Researcher: How can a small helical binder cover greasy methionines and leucines when charged side chains lie right beside them? That is the problem at this site on a multi-sensor signal transduction histidine kinase from Nocardia.

The target, possibly one domain of the protein: MTRARHSPCPQDPQYSTGSASTSAPPDPLDLDFRADASQLPVVRNALRDWLNRSAMTADQQMDVVLAVGEACTNAVEHGHRGDGATIRLRALIEGNVLRVTVRDAGCWRPPVDDPASFRGHGIAMMRALMDSVRVCPGDSGTVVEMDVLVRR

The starting 72-residue minibinder: MREELEKAAFEAIKDDPSIEKAREAQRKLYREVKDSNDPELLDAFDEVMSRMFLTVLAALAREEAERERRRR

The two are predicted to dock like this:
């Protein structure tokens, strides 16, 4: 029995013959969004949906949403509120490692020097939830790179 | 100085019983809301969880800074 055509492009991995499809990692997530706080719920939900297609535990999915959400919130704040700068979120799973990068278009601002203030604790939060957090300043923005070993 | 702040927050999260209790409460609530189709509820959940975590980190960093001053 031959199946009728159903989509314009069968090259999507969802349509290819994925063998062990239930355990295969999802395709990489790649989102661009404006540096505007109204985008944060949309981005968190897209990340949540993407993580839910992985084999990651629900507990770790929450941790990743918290850590990446904080990185995105910092990127919106560095984007000079409402000026239209673009933030790029990328996530992929290679083997047992999740890698997430958040690139902003603003100037990197160092954390607050006051240990009693909750401002400036965002990097510490990310480090508590992920195995590695690197902050990489660049010519046109800062990249925050996070890695964690996936728990299944 | 920056490294000390990050180290204090990390060490506080790893081992502090208050963090573990807060994390367990977050997981319990997350299991109740994770399948919601209500974007306002999910947004409120994410905001509350982030603020809760950051607030506890700030309190623990303050406690660690006080302990270090007393040692000197």
């Amino acid at each position: 029995m031959t199946r009728a055509r159903h989509s314009p492009c069968p090259q999507d991995p969802q349509y290819s013959t994925g063998s062990a499809s239930t355990s295969a990692p999802p395709d990489p997530l790649d989102l661009d969004f404006r540096a505007d706080a109204s985008q944060l719920p949309v981005v968190r939900n897209a990340l949540r949906d993407w993580l839910n297609r992985s084999a990651m535990t629900a507990d770790q999915q929450m941790d990743v949403v918290l850590a990446v959400g904080e990185a995105c919130t910092n990127a919106v704040e560095h984007g000079h509120r409402g000026d239209g700068a673009t933030i790029r979120l990328r996530a992929l799973i290679e083997g047992n490692v999740l890698r997430v990068t958040v690139r902003d278009a603003g100037c990197w601002r160092p954390p607050v020097d006051d240990p009693a203030s909750f401002r400036g604790h965002g990097i510490a939060m990310m480090r508590a939830l992920m195995d590695s957090v690197r902050v990489c300043p660049g010519d046109s923005g800062t990249v925050v790179e996070m890695d964690v070993l996936v728990r299944r | 100085m920056r490294e000390e702040l990050e180290k204090a927050a990390f060490e506080a999260i790893k081992d502090d019983p208050s963090i573990e209790k807060a994390r367990e409460a977050q997981r319990k609530l997350y299991r109740e809301v994770k399948d919601s189709n209500d974007p306002e509820l999910l947004d409120a959940f994410d905001e509350v969880m982030s603020r809760m975590f950051l607030t506890v980190l700030a309190a623990l960093a303050r406690e660690e800074a006080e302990r270090e001053r007393r040692r000197r």

Modeller: The binder meets this largely helical surface mainly through its second and third helices. Every structure and every verdict on binding here comes from computation, with no experimental measurement behind it.

Researcher: Binder Pro39, in helix 3, has no steady contact with the target. What does Pro39→Gln do?

Modeller: The variant ranks better and becomes the running best. Gln39 hydrogen-bonds to target Asn45, as does binder Asp43, which leaves target Pro41 and Arg44. The amide probably helps by offering a polar group that proline lacks.

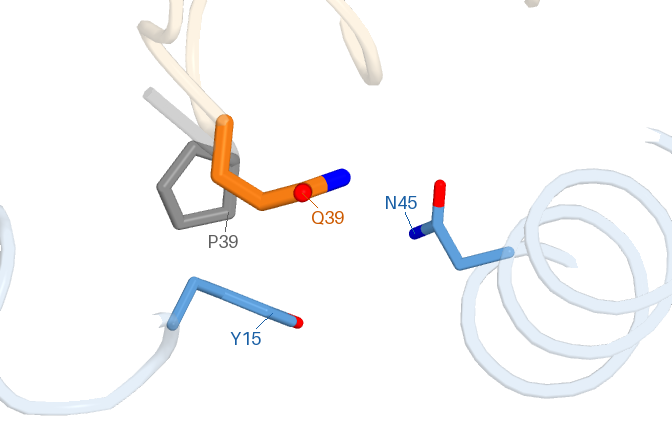
Pro39→Gln near target Tyr15 and Asn45, with the old binder overlaid on the new pose, the old side chain gray, the new orange and target residues blue. In every panel, a dashed line is a polar contact in that particular model; the text follows the consensus of the predictions, so the two can differ.

Researcher: In helix 2, binder Arg23 forms a salt bridge with target Asp63 and rests against Leu129. What about Arg23→Lys?

Modeller: Predicted affinity is higher, and the change is kept. Lys23 still meets Leu129 but trades the salt bridge for a hydrogen bond to the backbone of target Ala128. The shorter side chain may fit this spot more comfortably.

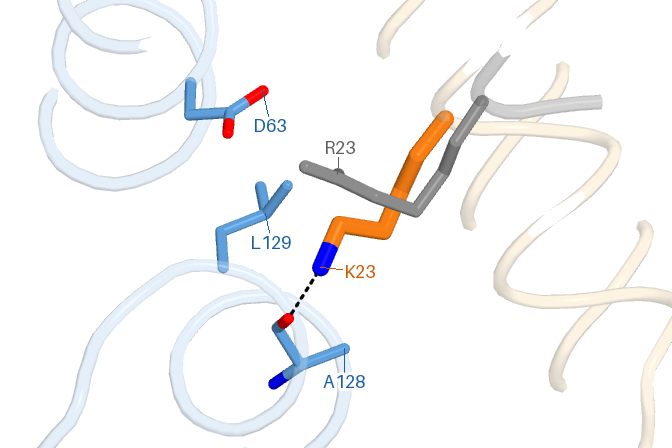
Arg23→Lys with target Asp63, Ala128 and Leu129.

Researcher: Binder Lys34, also in helix 2, only grazes target Ala58. How does Lys34→Arg fare?

Modeller: It ranks far worse, so lysine stays. Arginine keeps both the charge and the faint touch on Ala58, and the contacts don't explain the drop.

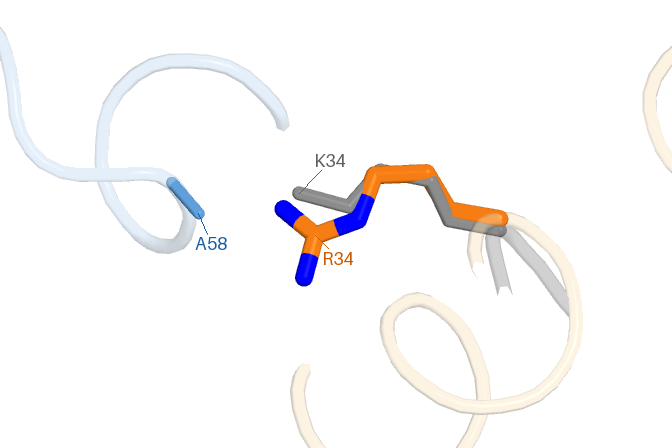
Lys34→Arg beside target Ala58.

Researcher: Take Lys23→Arg, Phe45→Ile and Thr55→Ser together. Lys23 meets target Ala128 and Leu129, while in helix 3 Phe45 lies against target Met62 and Thr55 brushes Phe118.

Modeller: That variant is inferior by the score and is dropped. Arg23 regains target Asp63 but sits near the target's positive Arg151, Ile45 loses Met62, and Ser55 remains marginal. Charge repulsion or lost aromatic packing could each contribute.

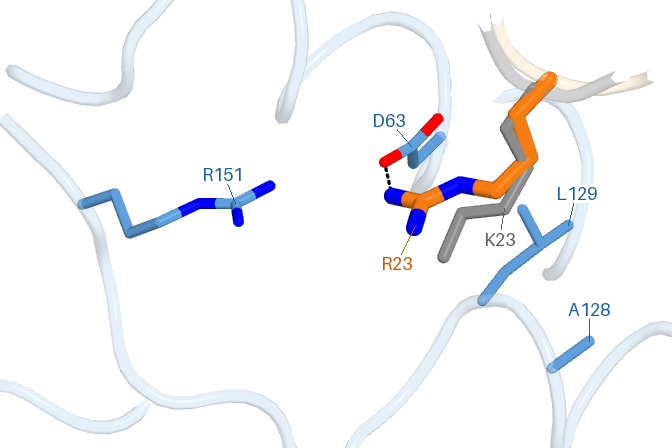
Lys23→Arg with target Asp63, Ala128, Leu129 and Arg151.

Researcher: What of Glu6→Ile, Glu47→Asp and Ala58→Val? Binder Glu6, in helix 1, touches target Ile123 and pairs with Arg127. In helix 3, Glu47 pairs with target Arg44, and the binder's Ala58 touches target His121.

Modeller: The ranking is about the same, and none is kept. Asp47 preserves the salt bridge and Val58 adds target Ala116 and Phe118, but Ile6 and binder Phe10 lose their contacts. Gains and losses may cancel.

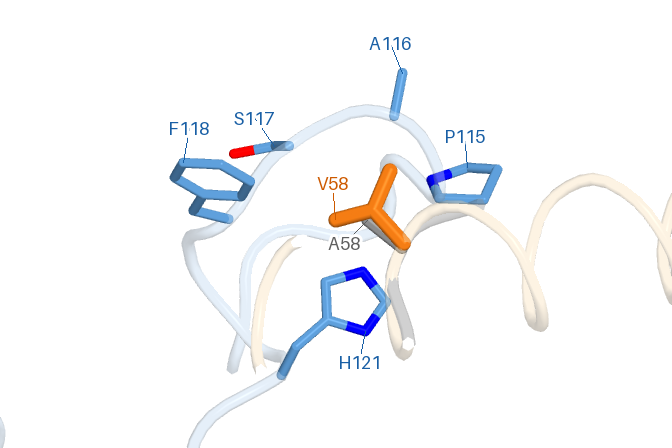
Ala58→Val with target Ala116, Phe118 and His121.

Researcher: Binder Leu57, in helix 3, lies against target Ala124 and Met125. What happens with Leu57→Val?

Modeller: Predicted affinity is much lower, and the running best stands. Valine reaches Ala124 but not Met125, so in this background the shorter side chain probably gives up useful hydrophobic packing.

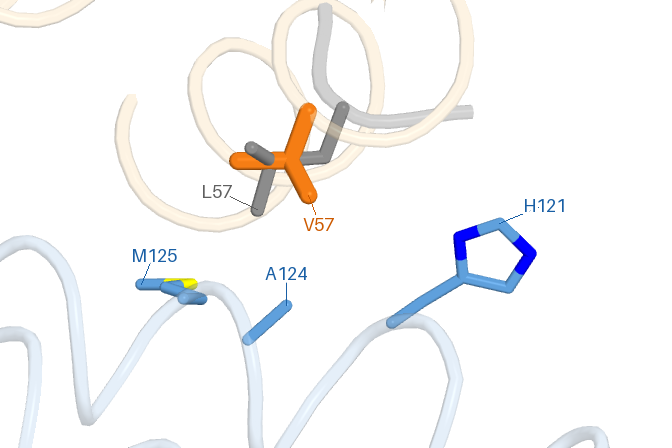
Leu57→Val with target His121, Ala124 and Met125.

Researcher: And Lys7→Arg, in helix 1, where the lysine just skims target Arg127?

Modeller: It is level by the score and isn't adopted. Arg7 puts its positive charge close to Arg127, apparently at little net cost.

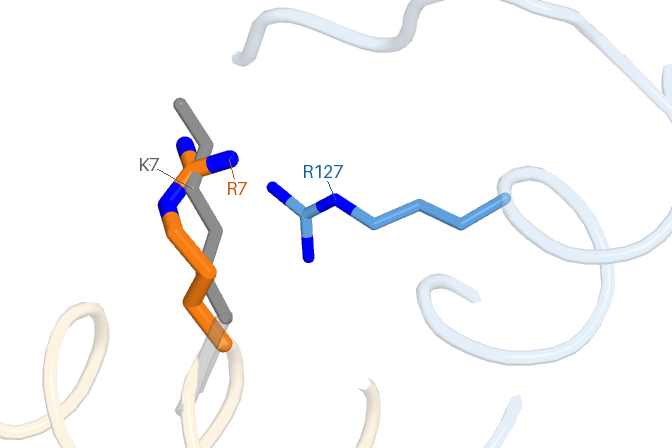
Lys7→Arg beside target Arg127.

Researcher: Binder Gln39 hydrogen-bonds to target Asn45. How does Gln39→Leu compare?

Modeller: It ranks lower, so glutamine stays. Leucine hardly reaches Asn45, and packing reshuffles elsewhere, including around target Met62. Neither leucine nor proline can make a side-chain hydrogen bond, which may be why glutamine outranks both.

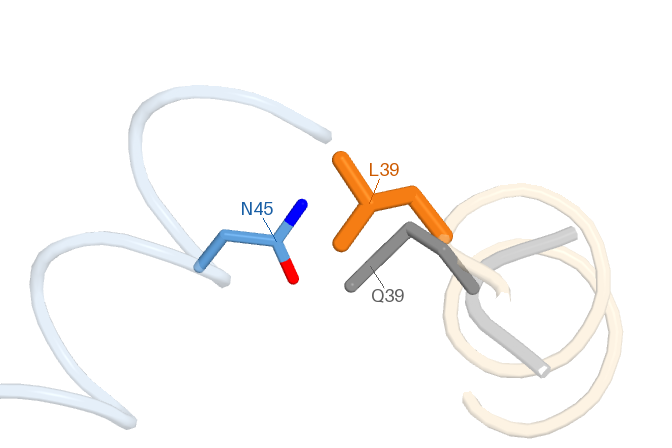
Gln39→Leu beside target Asn45.

Researcher: Consider Arg2→His in helix 1, with Leu42→Phe and Asp46→Ile in helix 3. Arg2 touches target Pro110, Leu42 leans on target Arg48, and Asp46 forms salt bridges with target Arg44 and Arg48.

Modeller: This variant is superior by the score, and all three changes carry forward. His2 keeps Pro110, and Phe42 covers target Asn45 and Arg48. Ile46 gives up the salt bridges but nestles against target Arg44, Val65 and Leu66. Binder Tyr30 also reaches Val65, while the hydrogen bonds to Asn45 disappear. Added nonpolar burial plausibly outweighs the polar losses, though this variant alone can't apportion credit.

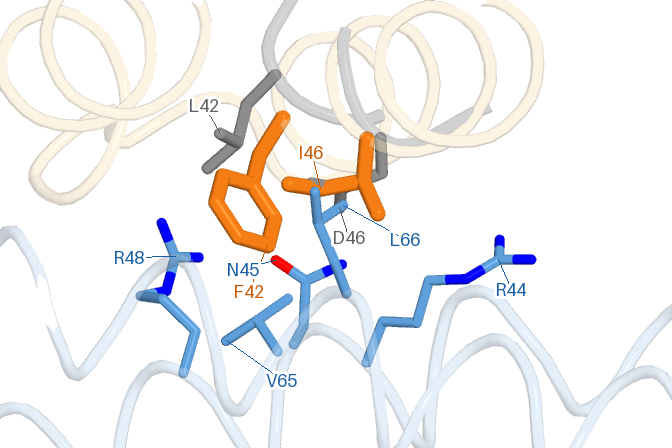
Asp46→Ile and Leu42→Phe with target Arg44, Asn45, Arg48, Val65 and Leu66.

Researcher: With Ile46 against target Arg44, Val65 and Leu66, what does Ile46→Asp do by itself?

Modeller: Predicted affinity is far lower, and isoleucine is retained. Both salt bridges return, but the contacts with Val65 and Leu66 go. This isolates position 46: covering that hydrophobic patch seems worth more than pairing charges, perhaps because charged groups must shed water to pair.

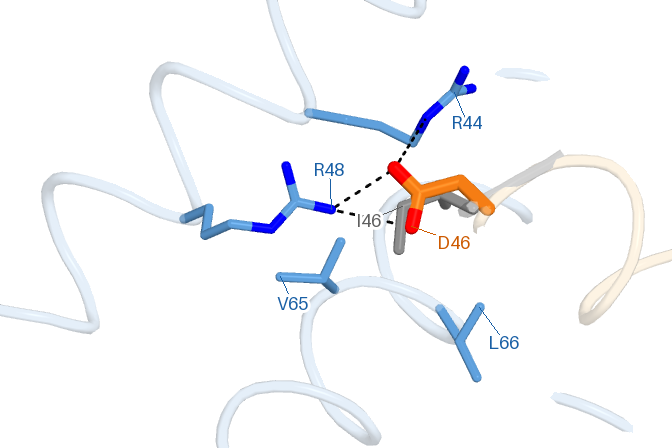
Ile46→Asp with target Arg44, Arg48, Val65 and Leu66.

Researcher: How about Gln26→Glu, Leu41→Ala and Leu57→Val? Gln26, in helix 2, touches target Met62. Leu41, in helix 3, has no steady target partner, and Leu57 now meets target His121, Ala124 and Met125.

Modeller: The variant ranks far worse and is set aside. Its placement on the target is too uncertain to read contacts from. Trimming two leucines might weaken both the interface and the binder's own packing, but that is conjecture.

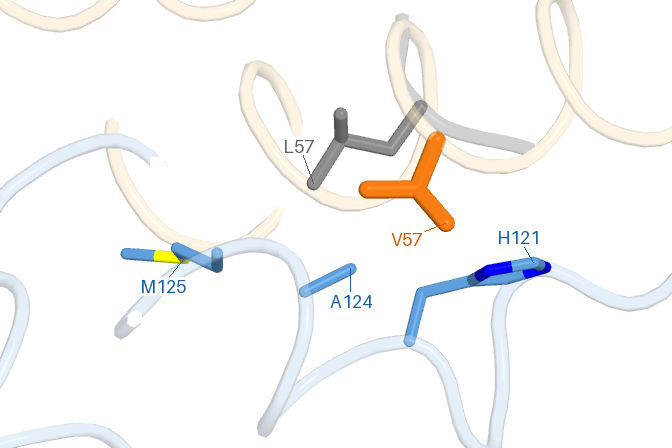
Leu57→Val, overlaid on the earlier design's pose, with target His121, Ala124 and Met125.

Researcher: Along helix 3, Glu47 pairs with target Arg44, Leu54 sits among target Glu70, Phe118, His121 and Met125, and binder Ala58 touches Phe118. What follows from Glu47→Trp, Leu54→Phe and Ala58→Lys?

Modeller: Together they rank lower and aren't kept. Trp47 has no steady partner, Phe54 retains only His121, and Lys58 merely grazes Phe118 and His121. The larger side chains seem to fit poorly, though their effects can't be separated.

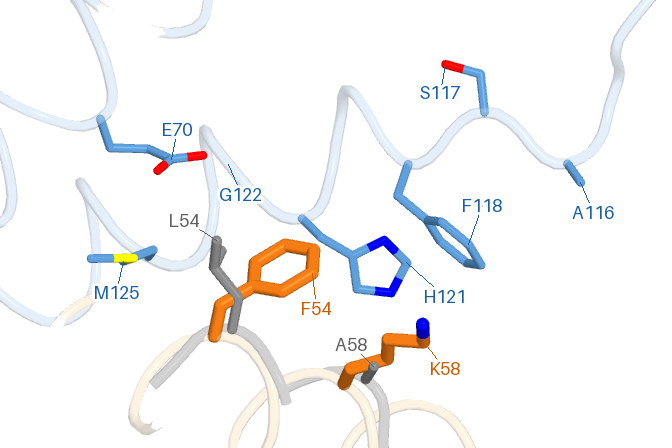
Leu54→Phe and Ala58→Lys with target Glu70, Phe118, His121 and Met125.

Researcher: Binder Ala65, late in helix 3, has no lasting target contact. What does Ala65→Phe bring?

Modeller: Lower predicted affinity, so alanine remains. The ring finds no steady partner either, and the contacts gained elsewhere don't account for the decline.

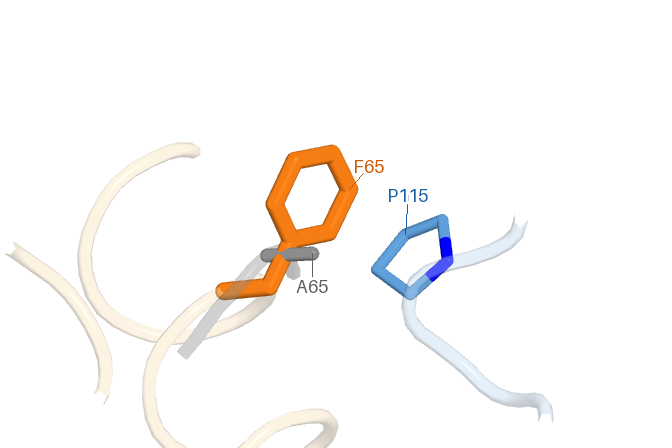
Ala65→Phe with target Pro115.

Researcher: A turn earlier, binder Ala61 lightly brushes target Pro115 and His121. What about Ala61→Glu?

Modeller: It ranks about the same and is left out. Glu61 hydrogen-bonds to His121 and the pose shifts, with helix 2 gaining contacts as helix 1 loses some. That may be an even trade.

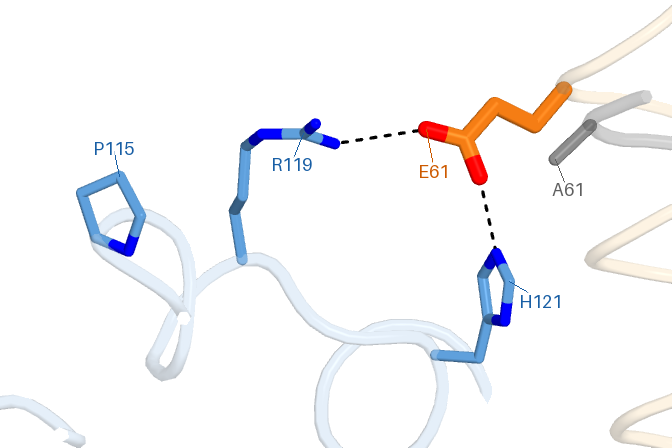
Ala61→Glu with target Pro115, Arg119 and His121.

Researcher: Suppose Gln26→Asp, Lys34→Asn and Phe53→Tyr come together. Gln26 touches target Met62. Lys34 hydrogen-bonds to target Asn52 and, through its backbone, Arg48, and touches target Ala58. Phe53, in helix 3, lies against target Met125, Ala128 and Leu129.

Modeller: The result is far inferior by the score and is discarded. The binder sits differently: Asp26 has no steady contact, Asn34 moves against target Met62 and Val65, and Tyr53 keeps only Met125. A hydroxyl may suit that nonpolar patch badly, but any of the changes could be responsible.

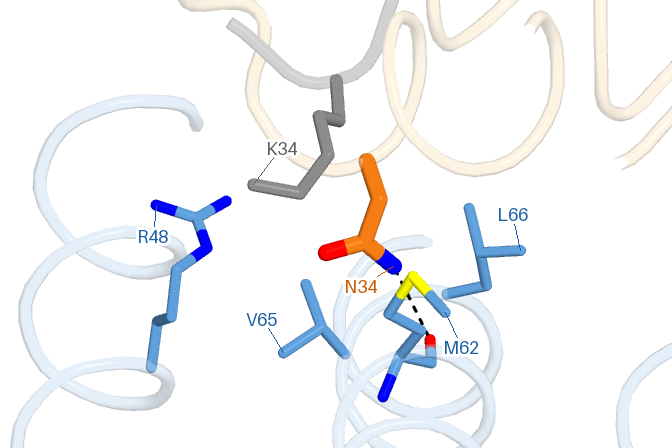
Lys34→Asn, with the old binder overlaid on the new pose, near target Arg48, Met62, Val65 and Leu66.

Researcher: And Gln26→Glu, Leu57→Val and Leu60→Glu? Gln26 meets target Met62, Leu57 meets target His121, Ala124 and Met125, and Leu60, in helix 3, has no steady target contact.

Modeller: This variant ranks higher and becomes the running best. Glu26 lies against target Met62 and Leu66 despite the like charge of nearby Asp63. Val57 loses Met125, and Glu60 finds no steady partner. Elsewhere, binder Ile19, Arg27 and Tyr30 gain contacts with target Ala128, Asp59 and Arg48 respectively, while helix 1 loses some.

A better seated helix 2 may offset the smaller valine. The same changes at 26 and 57 rank far worse alongside Leu41→Ala, so keeping Leu41, adding Glu60 or both seems to matter, for reasons their contacts don't reveal.

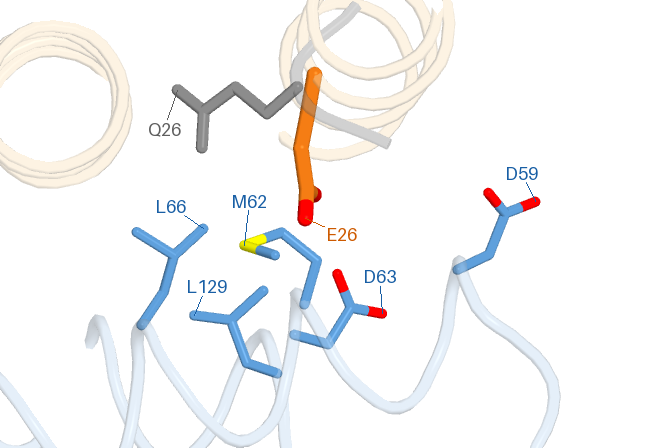
Gln26→Glu with target Asp59, Met62, Asp63, Leu66 and Leu129.

Researcher: Which design is best overall?

Modeller: That last one, whose predicted affinity is far higher than the starting design's and whose interface is confidently modelled. It carries Arg2→His, Arg23→Lys, Gln26→Glu, Pro39→Gln, Leu42→Phe, Asp46→Ile, Leu57→Val and Leu60→Glu.

Its sequence: MHEELEKAAFEAIKDDPSIEKAKEAERKLYREVKDSNDQELFDAFIEVMSRMFLTVVAAEAREEAERERRRR

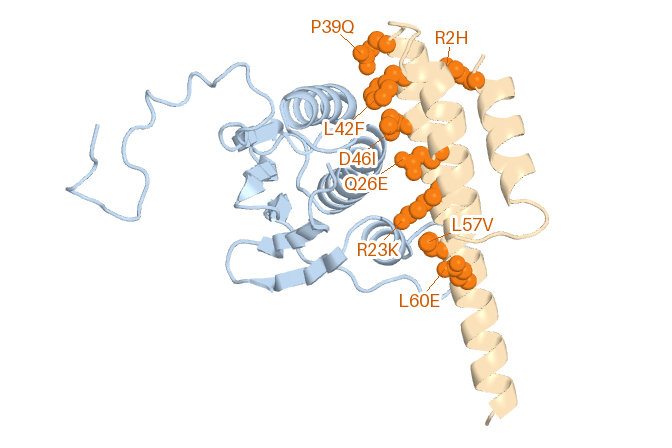
The final complex, with the target pale blue, the binder pale orange and side chains that differ from the start as orange spheres.

Researcher: So what does this target want from a binder?

Modeller: The predictions favor a hydrophobic stripe along helix 3. The clearest case is isoleucine over aspartate at 46, against target Leu66. Binder Phe42 and Phe45 cover target Met62, while Phe53 and Leu54 cover the area around target Met125. Position 57 takes an aliphatic residue, with leucine favored over valine when nothing else changes.

Around that stripe, they favor well-placed polar groups: Gln39 for target Asn45 and Lys23 for the backbone of target Ala128. In the final model, binder Arg27 also pairs with target Asp59 and Asp63, and Tyr30 hydrogen-bonds to target Arg48.

They disfavor trading hydrophobic cover for salt bridges at 46, leucine or proline at 39, arginine at 34 and phenylalanine at 65. Less certainly, since those changes come in groups, they argue against replacing Phe45, Phe53 or Leu54.